# A minibinder against the Pseudomonas methyltransferase RlmJ

An aspartate, lying just past a hydrophobic strand and just ahead of two prolines, marks this site on RlmJ, the 23S rRNA (adenine(2030)-N(6))-methyltransferase of Pseudomonas. The binder has 80 residues. All structures and outcomes here are computed predictions, and real binding may differ.

Target sequence, possibly a single domain: RRVAVHLGEGWHVPRALLPVAEKRAVMLIDPPFEQLDEMKRCAVALKETIGRMRQTVAAIWYPIKDPRLLRRFYQDLAETGAPKLLRVELYVHPLDTPASLNGSGLAIANPPWGLEEELRELMPYLADKLGQTQGSWKMDWLIAE

Starting binder: MKKEFEYGNRKITIEDDSGKSPVIIIRVSDPKEGPLVIIIIKFIKKKIDKKHKIAKNAIIYALLKKLDPPVASLIVEILS

In silico complex, binder last:
């Protein structure tokens, strides 16, 4: 399929390009989050990616102002059908700091073997070095095997 | 834009049809591990706090390193 078909917004890429002849595929989704519906569009893109190539390694980066505001997003991610989905989040400010981006996260579908163990070493280091007052981190499975 | 080059024993093709909705497609021909495609949907229009970019890049590097270490370095440079 031609790359340019329906790629004006990028959100059609899973439907336009997948499945690919390459047996190993990685999808990295890193939108600007300037529009209210972009969280939902990320979850839809992941669902389409998994539905077309179940074993795709996919990562969605998302901002965290307050994780309580992301409950619908996490639910949509859990409903994507990914065989495995790892959530890893870093907080650089106290969680309810109103004037700043408190944290960010990656939702990782089909994470490569060994990644969770490596992140358990990496994430405390990042929280310590990047945290403003007292950094913290969180990692858990939204979809476990 | 389409660029092709060798990186180690791999052939890499980068396709960037990034008009208003940047999508970067990186195709890696690896004679040992077989072909890999990486699709990046990147809509960067606003400055992101440096701390969050560092964290994102570190985690993505750790992920990609499990799949293809030379390509992991290249992709983190693209995402920087």

The aspartate is target D30, and it forms a salt bridge with binder K56. Binder residues 37 to 41 pair with the target strand leading up to it, while the binder's first helix lies across a neighbouring hydrophobic surface. All substitutions are in the binder.

Trial 1. With F to V at position 43, the predicted affinity stays about where it was. In this binder loop, phenylalanine rests against target W11, P31 and P32 and makes a backbone hydrogen bond with target D30. Valine keeps only P32, so the ring appears dispensable in this setting. The starting design is retained.

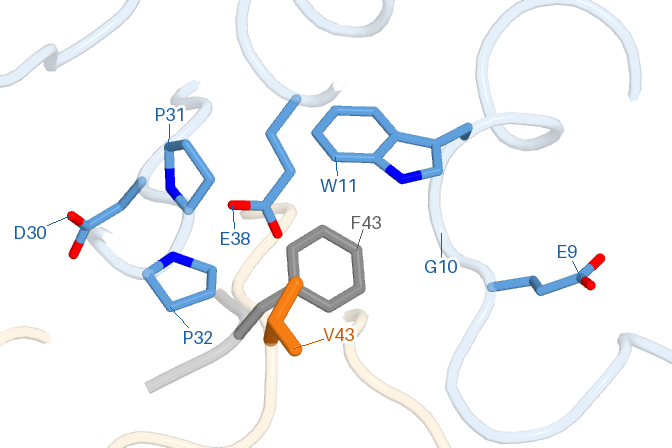
F to V at position 43 near target W11, D30, P31 and P32, with the old side chain gray, the new one orange and target residues blue. In every panel, a dashed line is a polar contact in that particular model; the discussion ignores those that don't recur across predictions.

Trial 2. Introduced into this binder, K to Q at position 66 is a predicted improvement for binding. This helix lysine touches target P112 and G114 and forms a salt bridge with E118. Glutamine keeps these neighbours, hydrogen bonds to E118 and also reaches target L115. A neutral amide may suit this partly nonpolar spot, where binder K65 already supplies a countercharge. This becomes the best design so far.

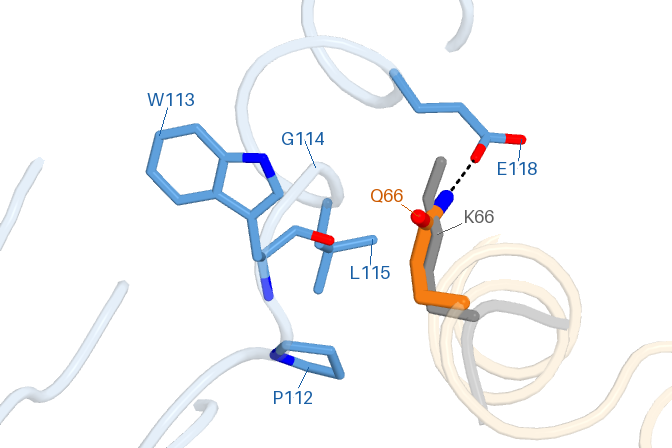
K to Q at position 66, with target P112, G114, L115 and E118.

Trial 3. As for L to R at position 36, F to L at position 43 and A to I at position 55, the binder is predicted to end up binding far worse. The strand arginine brings a positive charge close to target R24. Leucine gives up target G10, I29 and D30, which F43 touches in the best design so far, while the helix isoleucine presses against target L90, S104 and L130. Repulsion, lost packing or crowding could each contribute.

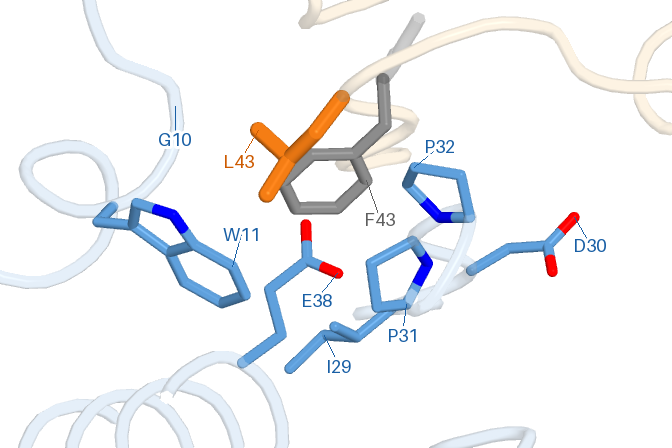
F to L at position 43, with target G10, W11, I29, P31 and P32.

Trial 4. With A to S at position 62, the modelled affinity hardly moves. The helix alanine lies against target E118, and serine adds a hydrogen bond to it. That bond may only repay the cost of taking the hydroxyl out of water. Alanine stays.

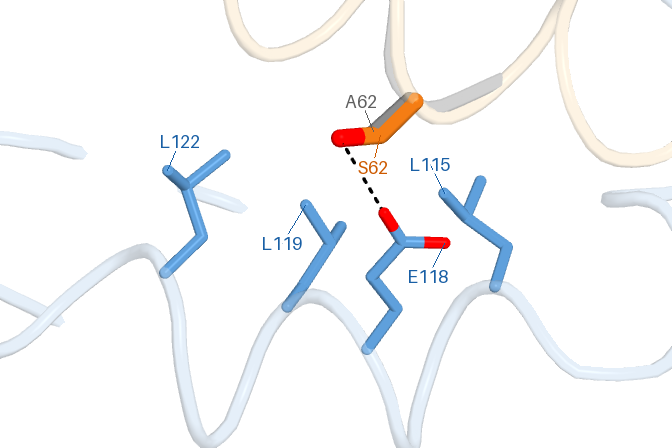
A to S at position 62, with target L115, E118 and L122.

Trial 5. Introduced together, R to L at position 27, F to W at position 43 and L to R at position 63 are a large setback for predicted binding. Strand position 27 loses its salt bridge to target E22, while tryptophan keeps the partners of phenylalanine. The helix arginine loses target V57 and I108 and places a charge beside nonpolar P112 and L115, a plausible cost that this trial does not isolate.

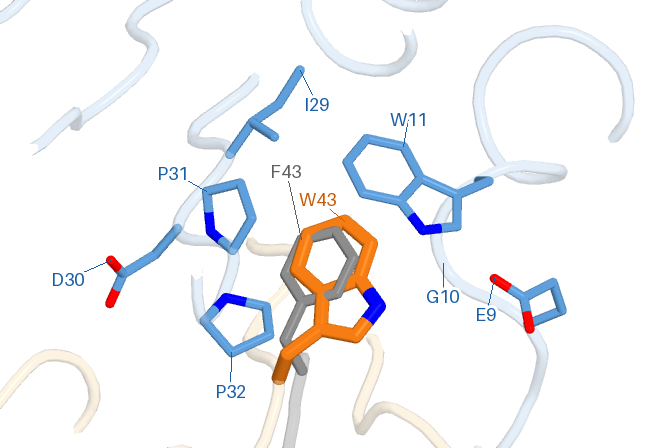
F to W at position 43, with target G10, W11, P31 and P32.

Trial 6. As for I to V at position 38, I to V at position 40 and L to T at position 63, the binder is expected to bind about as well as before. On the binder strand, V38 touches target L28 as well as V26, while position 40 nearly lets go of L28. Threonine keeps target P112 and L115 but loses V57 and I108. A new salt bridge between binder K45 and target D30 may offset the losses. The set is not kept.

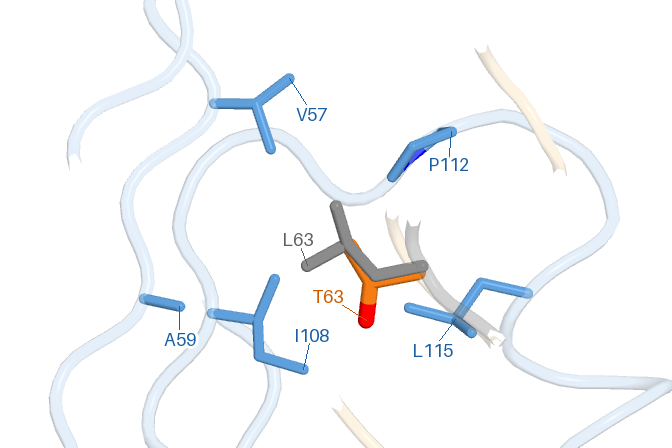
L to T at position 63, with target V57, I108, P112 and L115.

Trial 7. With E to K at position 15, E to S at position 33 and F to Y at position 43, the predicted affinity falls. Reversing the charge at strand position 15 removes a salt bridge to target R2, whereas the loop serine preserves a backbone hydrogen bond to target R24. Tyrosine hydrogen bonds to target W11 but loses G10, I29 and D30. Either the lost ion pair or the altered ring packing could be responsible.

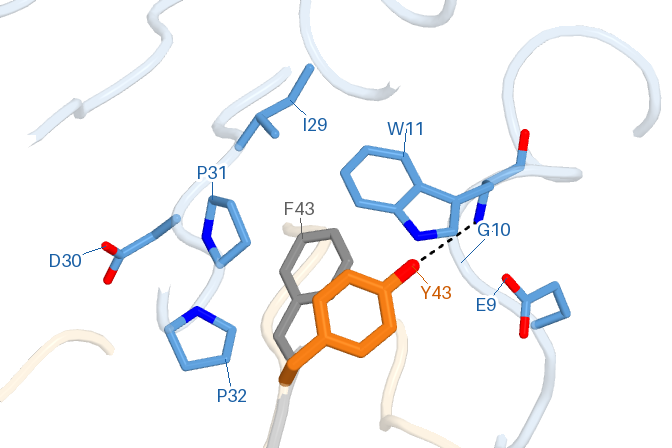
F to Y at position 43, with target W11, D30, P31 and P32.

Trial 8. Introduced into this binder, I to V at position 38, D to S at position 49 and I to V at position 75 improve computed binding. Binder V38 again adds target L28 to its contact with V26. Loop position 49 has no lasting contact before or after, and position 75, in the second helix, only grazes target L28 in either form. The contacts do not settle the cause, since V38 also features in the neutral trial 6. All three substitutions join Q66 in the best design so far.

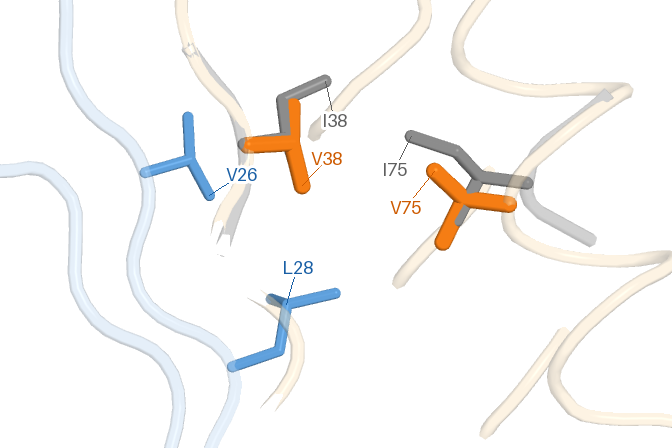
I to V at positions 38 and 75, with target V26 and L28.

Trial 9. As for S to A at position 21, predicted binding ends up much as before. Neither residue makes a persistent contact from this loop, so the hydroxyl seems to matter little to the interface. Serine is retained.

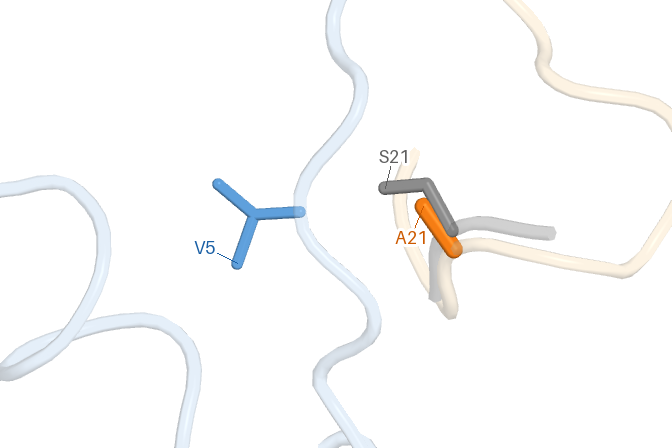
S to A at position 21, with target V5.

Trial 10. With I to R at position 41, K to M at position 42 and K to R at position 56, the modelled affinity falls steeply. The strand isoleucine sits against target G10, V13 and M27. Arginine gains hydrogen bonds and target W11, but loses M27 and brings charge into a largely nonpolar patch, which may be costly. Position 42 stays marginal, and binder R56 keeps both the salt bridge to target D30 and the contact with W61. No substitution is tested alone.

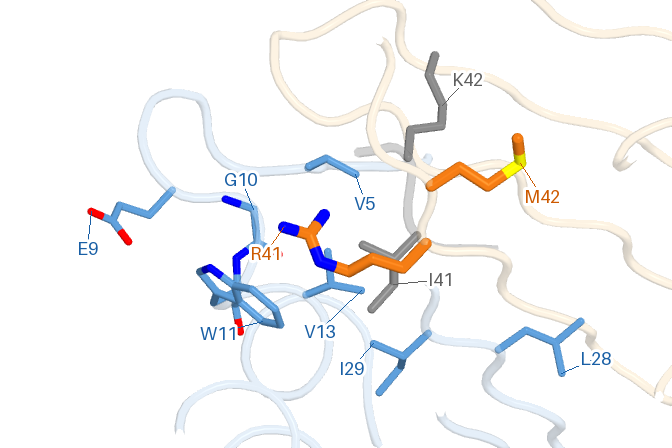
I to R at position 41 and K to M at position 42, with target G10, W11 and V13.

Trial 11. Introduced together, L to Y at position 36, I to W at position 41 and H to Y at position 52 are a predicted setback for binding. Position 36 still leans on target R24. Tryptophan leaves target G10 and spreads to W11, P14, I29 and A45, while the helix tyrosine trades a hydrogen bond to target S104 for bonds to the nearby backbone. Binder P35 loses its backbone pairing with target R24, suggesting that the added bulk shifts the strand.

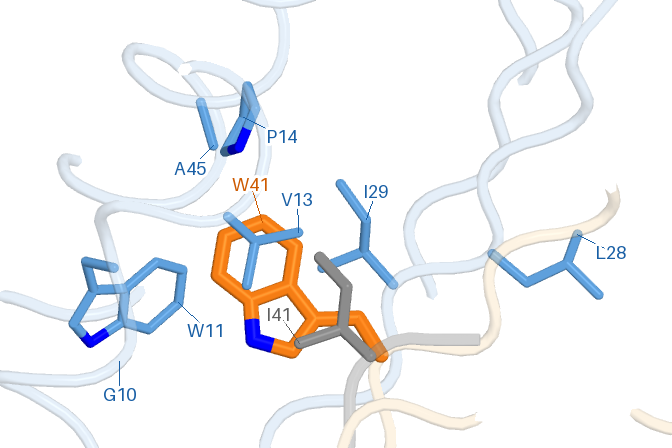
I to W at position 41, with target W11, V13, P14, I29 and A45.

Trial 12. As for A to Q at position 62, L to I at position 64 and Q to L at position 66, the binder is expected to bind worse. Binder Q62 only brushes target E118, and position 64 keeps target V26. Binder L66 touches target L115 but cannot hydrogen bond to E118, and the salt bridge from binder K65 also disappears. The weakened engagement of this glutamate is a likely explanation.

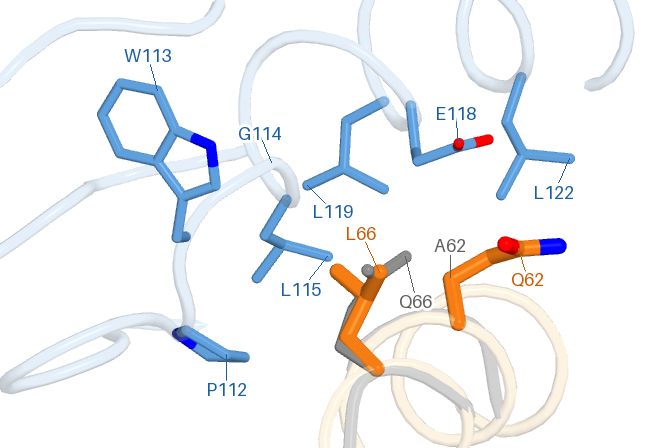
Q to L at position 66 and A to Q at position 62, with target P112, L115 and E118.

Trial 13. With E to S at position 33, F to M at position 43 and K to E at position 46, the computed affinity drops sharply. In these loops, serine this time loses the backbone hydrogen bond to target R24, and methionine loses target I29 and D30. Position 46 still touches target P32 but now holds a negative charge near target E34. Repulsion may compound the lost contacts.

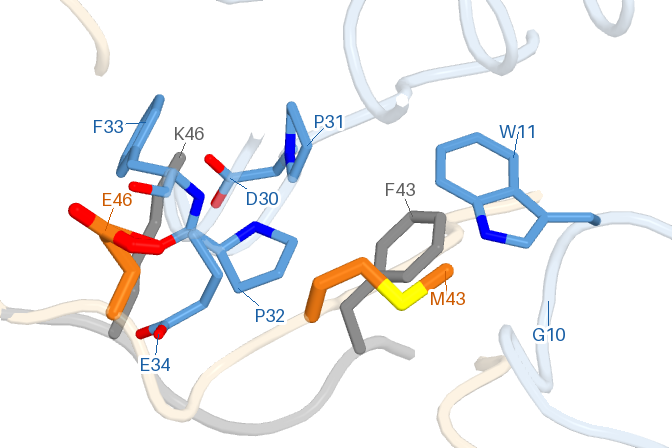
F to M at position 43 and K to E at position 46, with target W11, P32 and E34.

Trial 14. Introduced alone, L to I at position 63 is a large setback for predicted binding. Isoleucine keeps target I108, P112 and L115 but loses V57, and contacts shift around target K23 and R24. Side-chain shape appears to matter here. Yet threonine also branches near the backbone and loses V57 in the neutral combination of trial 6, so neither feature fully explains the fall.

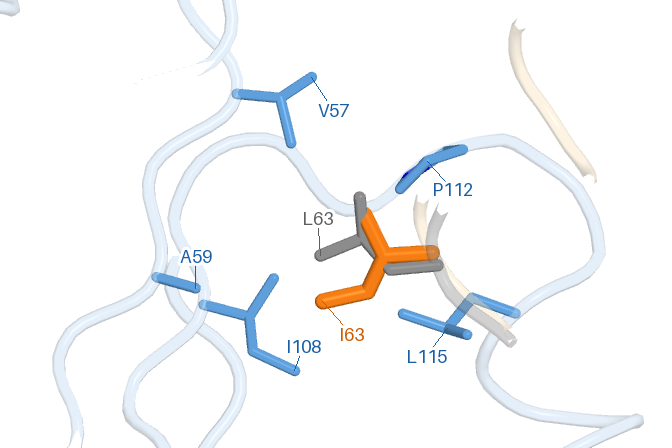
L to I at position 63, with target V57, I108, P112 and L115.

Trial 15. As for A to S at position 62, now on the design from trial 8, the binder is predicted to bind about as well as before. Serine again adds a hydrogen bond to target E118, which alanine merely touches. The bond brings no evident benefit in either background, and alanine stays.

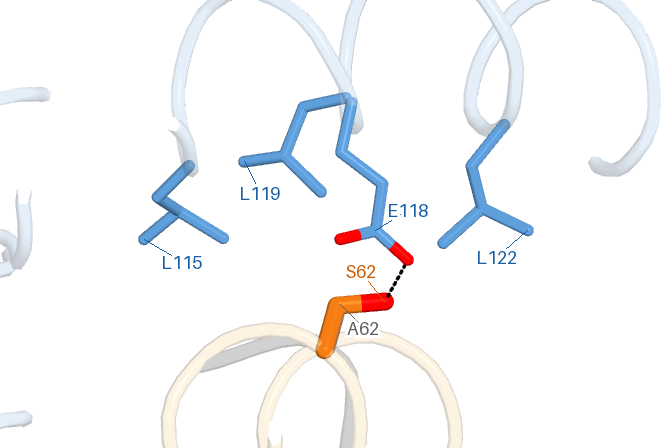
A to S at position 62, with target E118, L119 and L122.

Trial 16. With R to H at position 27, P to W at position 35 and L to V at position 79, the predicted affinity falls a long way. Histidine replaces the salt bridge to target E22 with a hydrogen bond, and tryptophan loses the proline's packing against that same residue. Binder E33 and G34 lose their bonds to target R24, while position 79 remains without steady contact. Losing the charge, the loop's rigidity or both may loosen this end of the interface.

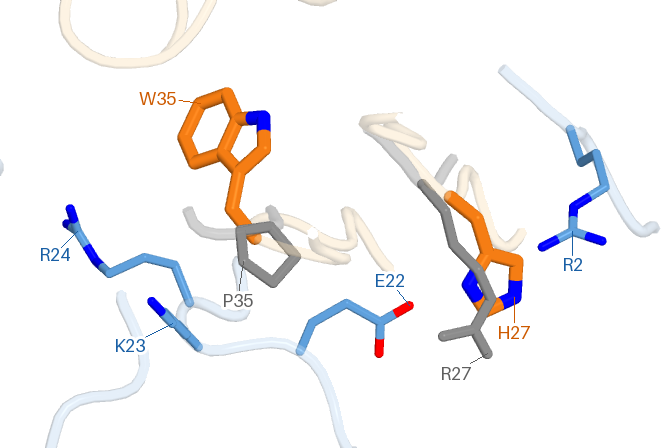
P to W at position 35 and R to H at position 27, with target R2, E22 and R24.

Trial 17. Introduced into this binder, D to Y at position 17 is a neutral change for modelled binding. The loop aspartate has no regular partner, whereas tyrosine reaches target V3. Meanwhile binder V23 exchanges target V13 and L17 for L7, so gains and losses may cancel. The substitution is not kept.

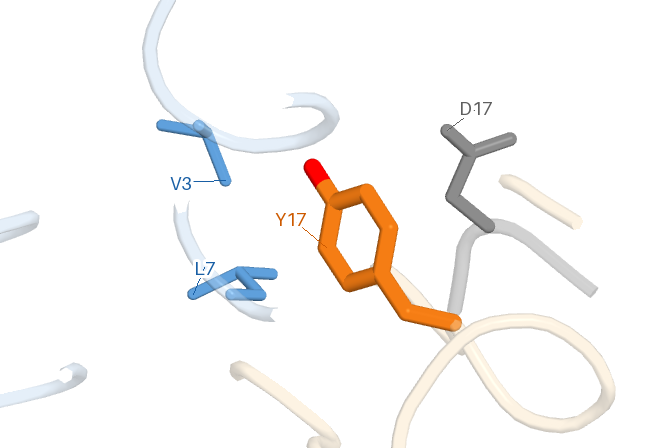
D to Y at position 17, with target V3 and L7.

Trial 18. As for P to L at position 35, V to T at position 38 and I to Y at position 59, predicted binding ends up far worse. Leucine loses the backbone pairing with target R24, and threonine gives up packing against target V26 and L28 while gaining hydrogen bonds. The helix tyrosine exchanges target L119 for W61 and bonds to the backbone of target S104. Polar groups may suit these hydrophobic surfaces poorly, though the loop change could matter as much.

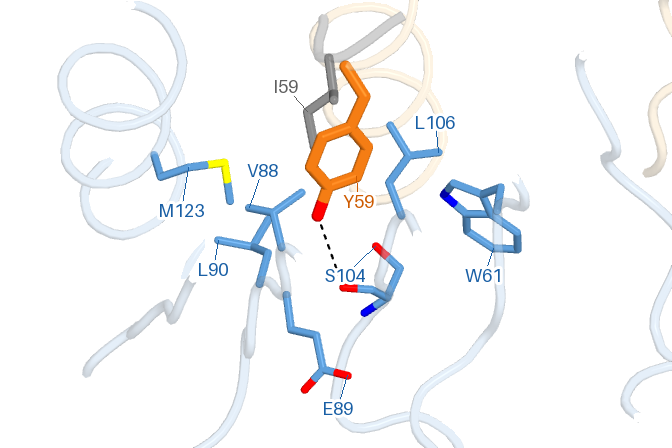
I to Y at position 59, with target W61, V88, S104, L106 and M123.

Trial 19. With H to Q at position 52, the expected affinity stays roughly level. Histidine contacts target V92, L101, G103 and S104, with a hydrogen bond to the serine, while glutamine touches only target W61 and L101. The contacts do not explain why this costs so little. Histidine is retained.

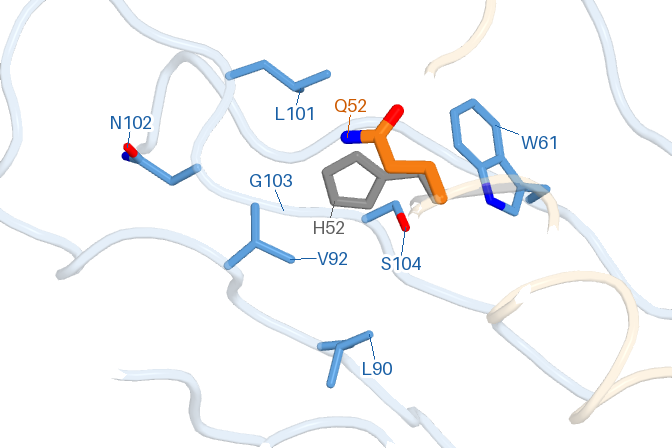
H to Q at position 52, with target W61, V92, L101 and S104.

The best design overall comes from trial 8 and differs from the start by V38, S49, Q66 and V75. It is predicted to bind better than the starting binder, and its interface is modelled with confidence.

Final binder: MKKEFEYGNRKITIEDDSGKSPVIIIRVSDPKEGPLVVIIIKFIKKKISKKHKIAKNAIIYALLKQLDPPVASLVVEILS

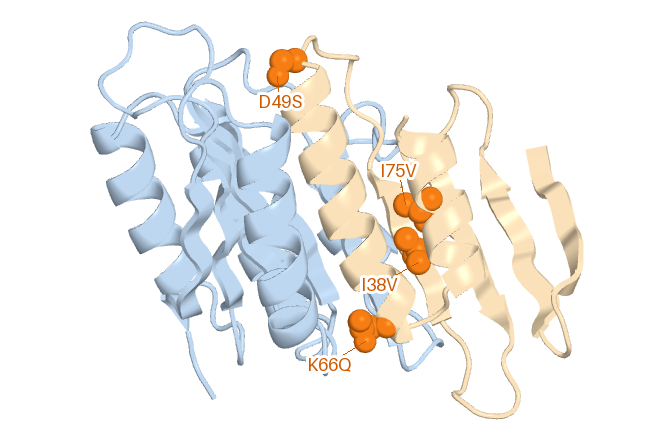
The final complex, with the target pale blue, the binder pale orange and side chains that differ from the start as orange spheres.

For this target, the predictions favor a paired hydrophobic strand beside a closely fitted helix. On the binder strand, aliphatic side chains at positions 37 to 41 cover target V13, L17 and V26 to L28. On the helix, I59 and L63 meet the nonpolar surface, and leucine is strongly preferred to isoleucine at 63. Around this core, binder R27 pairs with target E22, binder K56 with target D30, and binder K65 and Q66 with target E118. The neutral amide at 66 is the only gain traced to a single substitution.

Binder positions 17, 21, 43, 52 and 62 tolerate the single substitutions tried, without predicted gain. The remaining cautions come from combined substitutions and are less certain. The predictions favor keeping binder P35, and avoiding like charges near target R24 and E34, arginine at binder positions 41 and 63, and large aromatic rings at 41 and 59.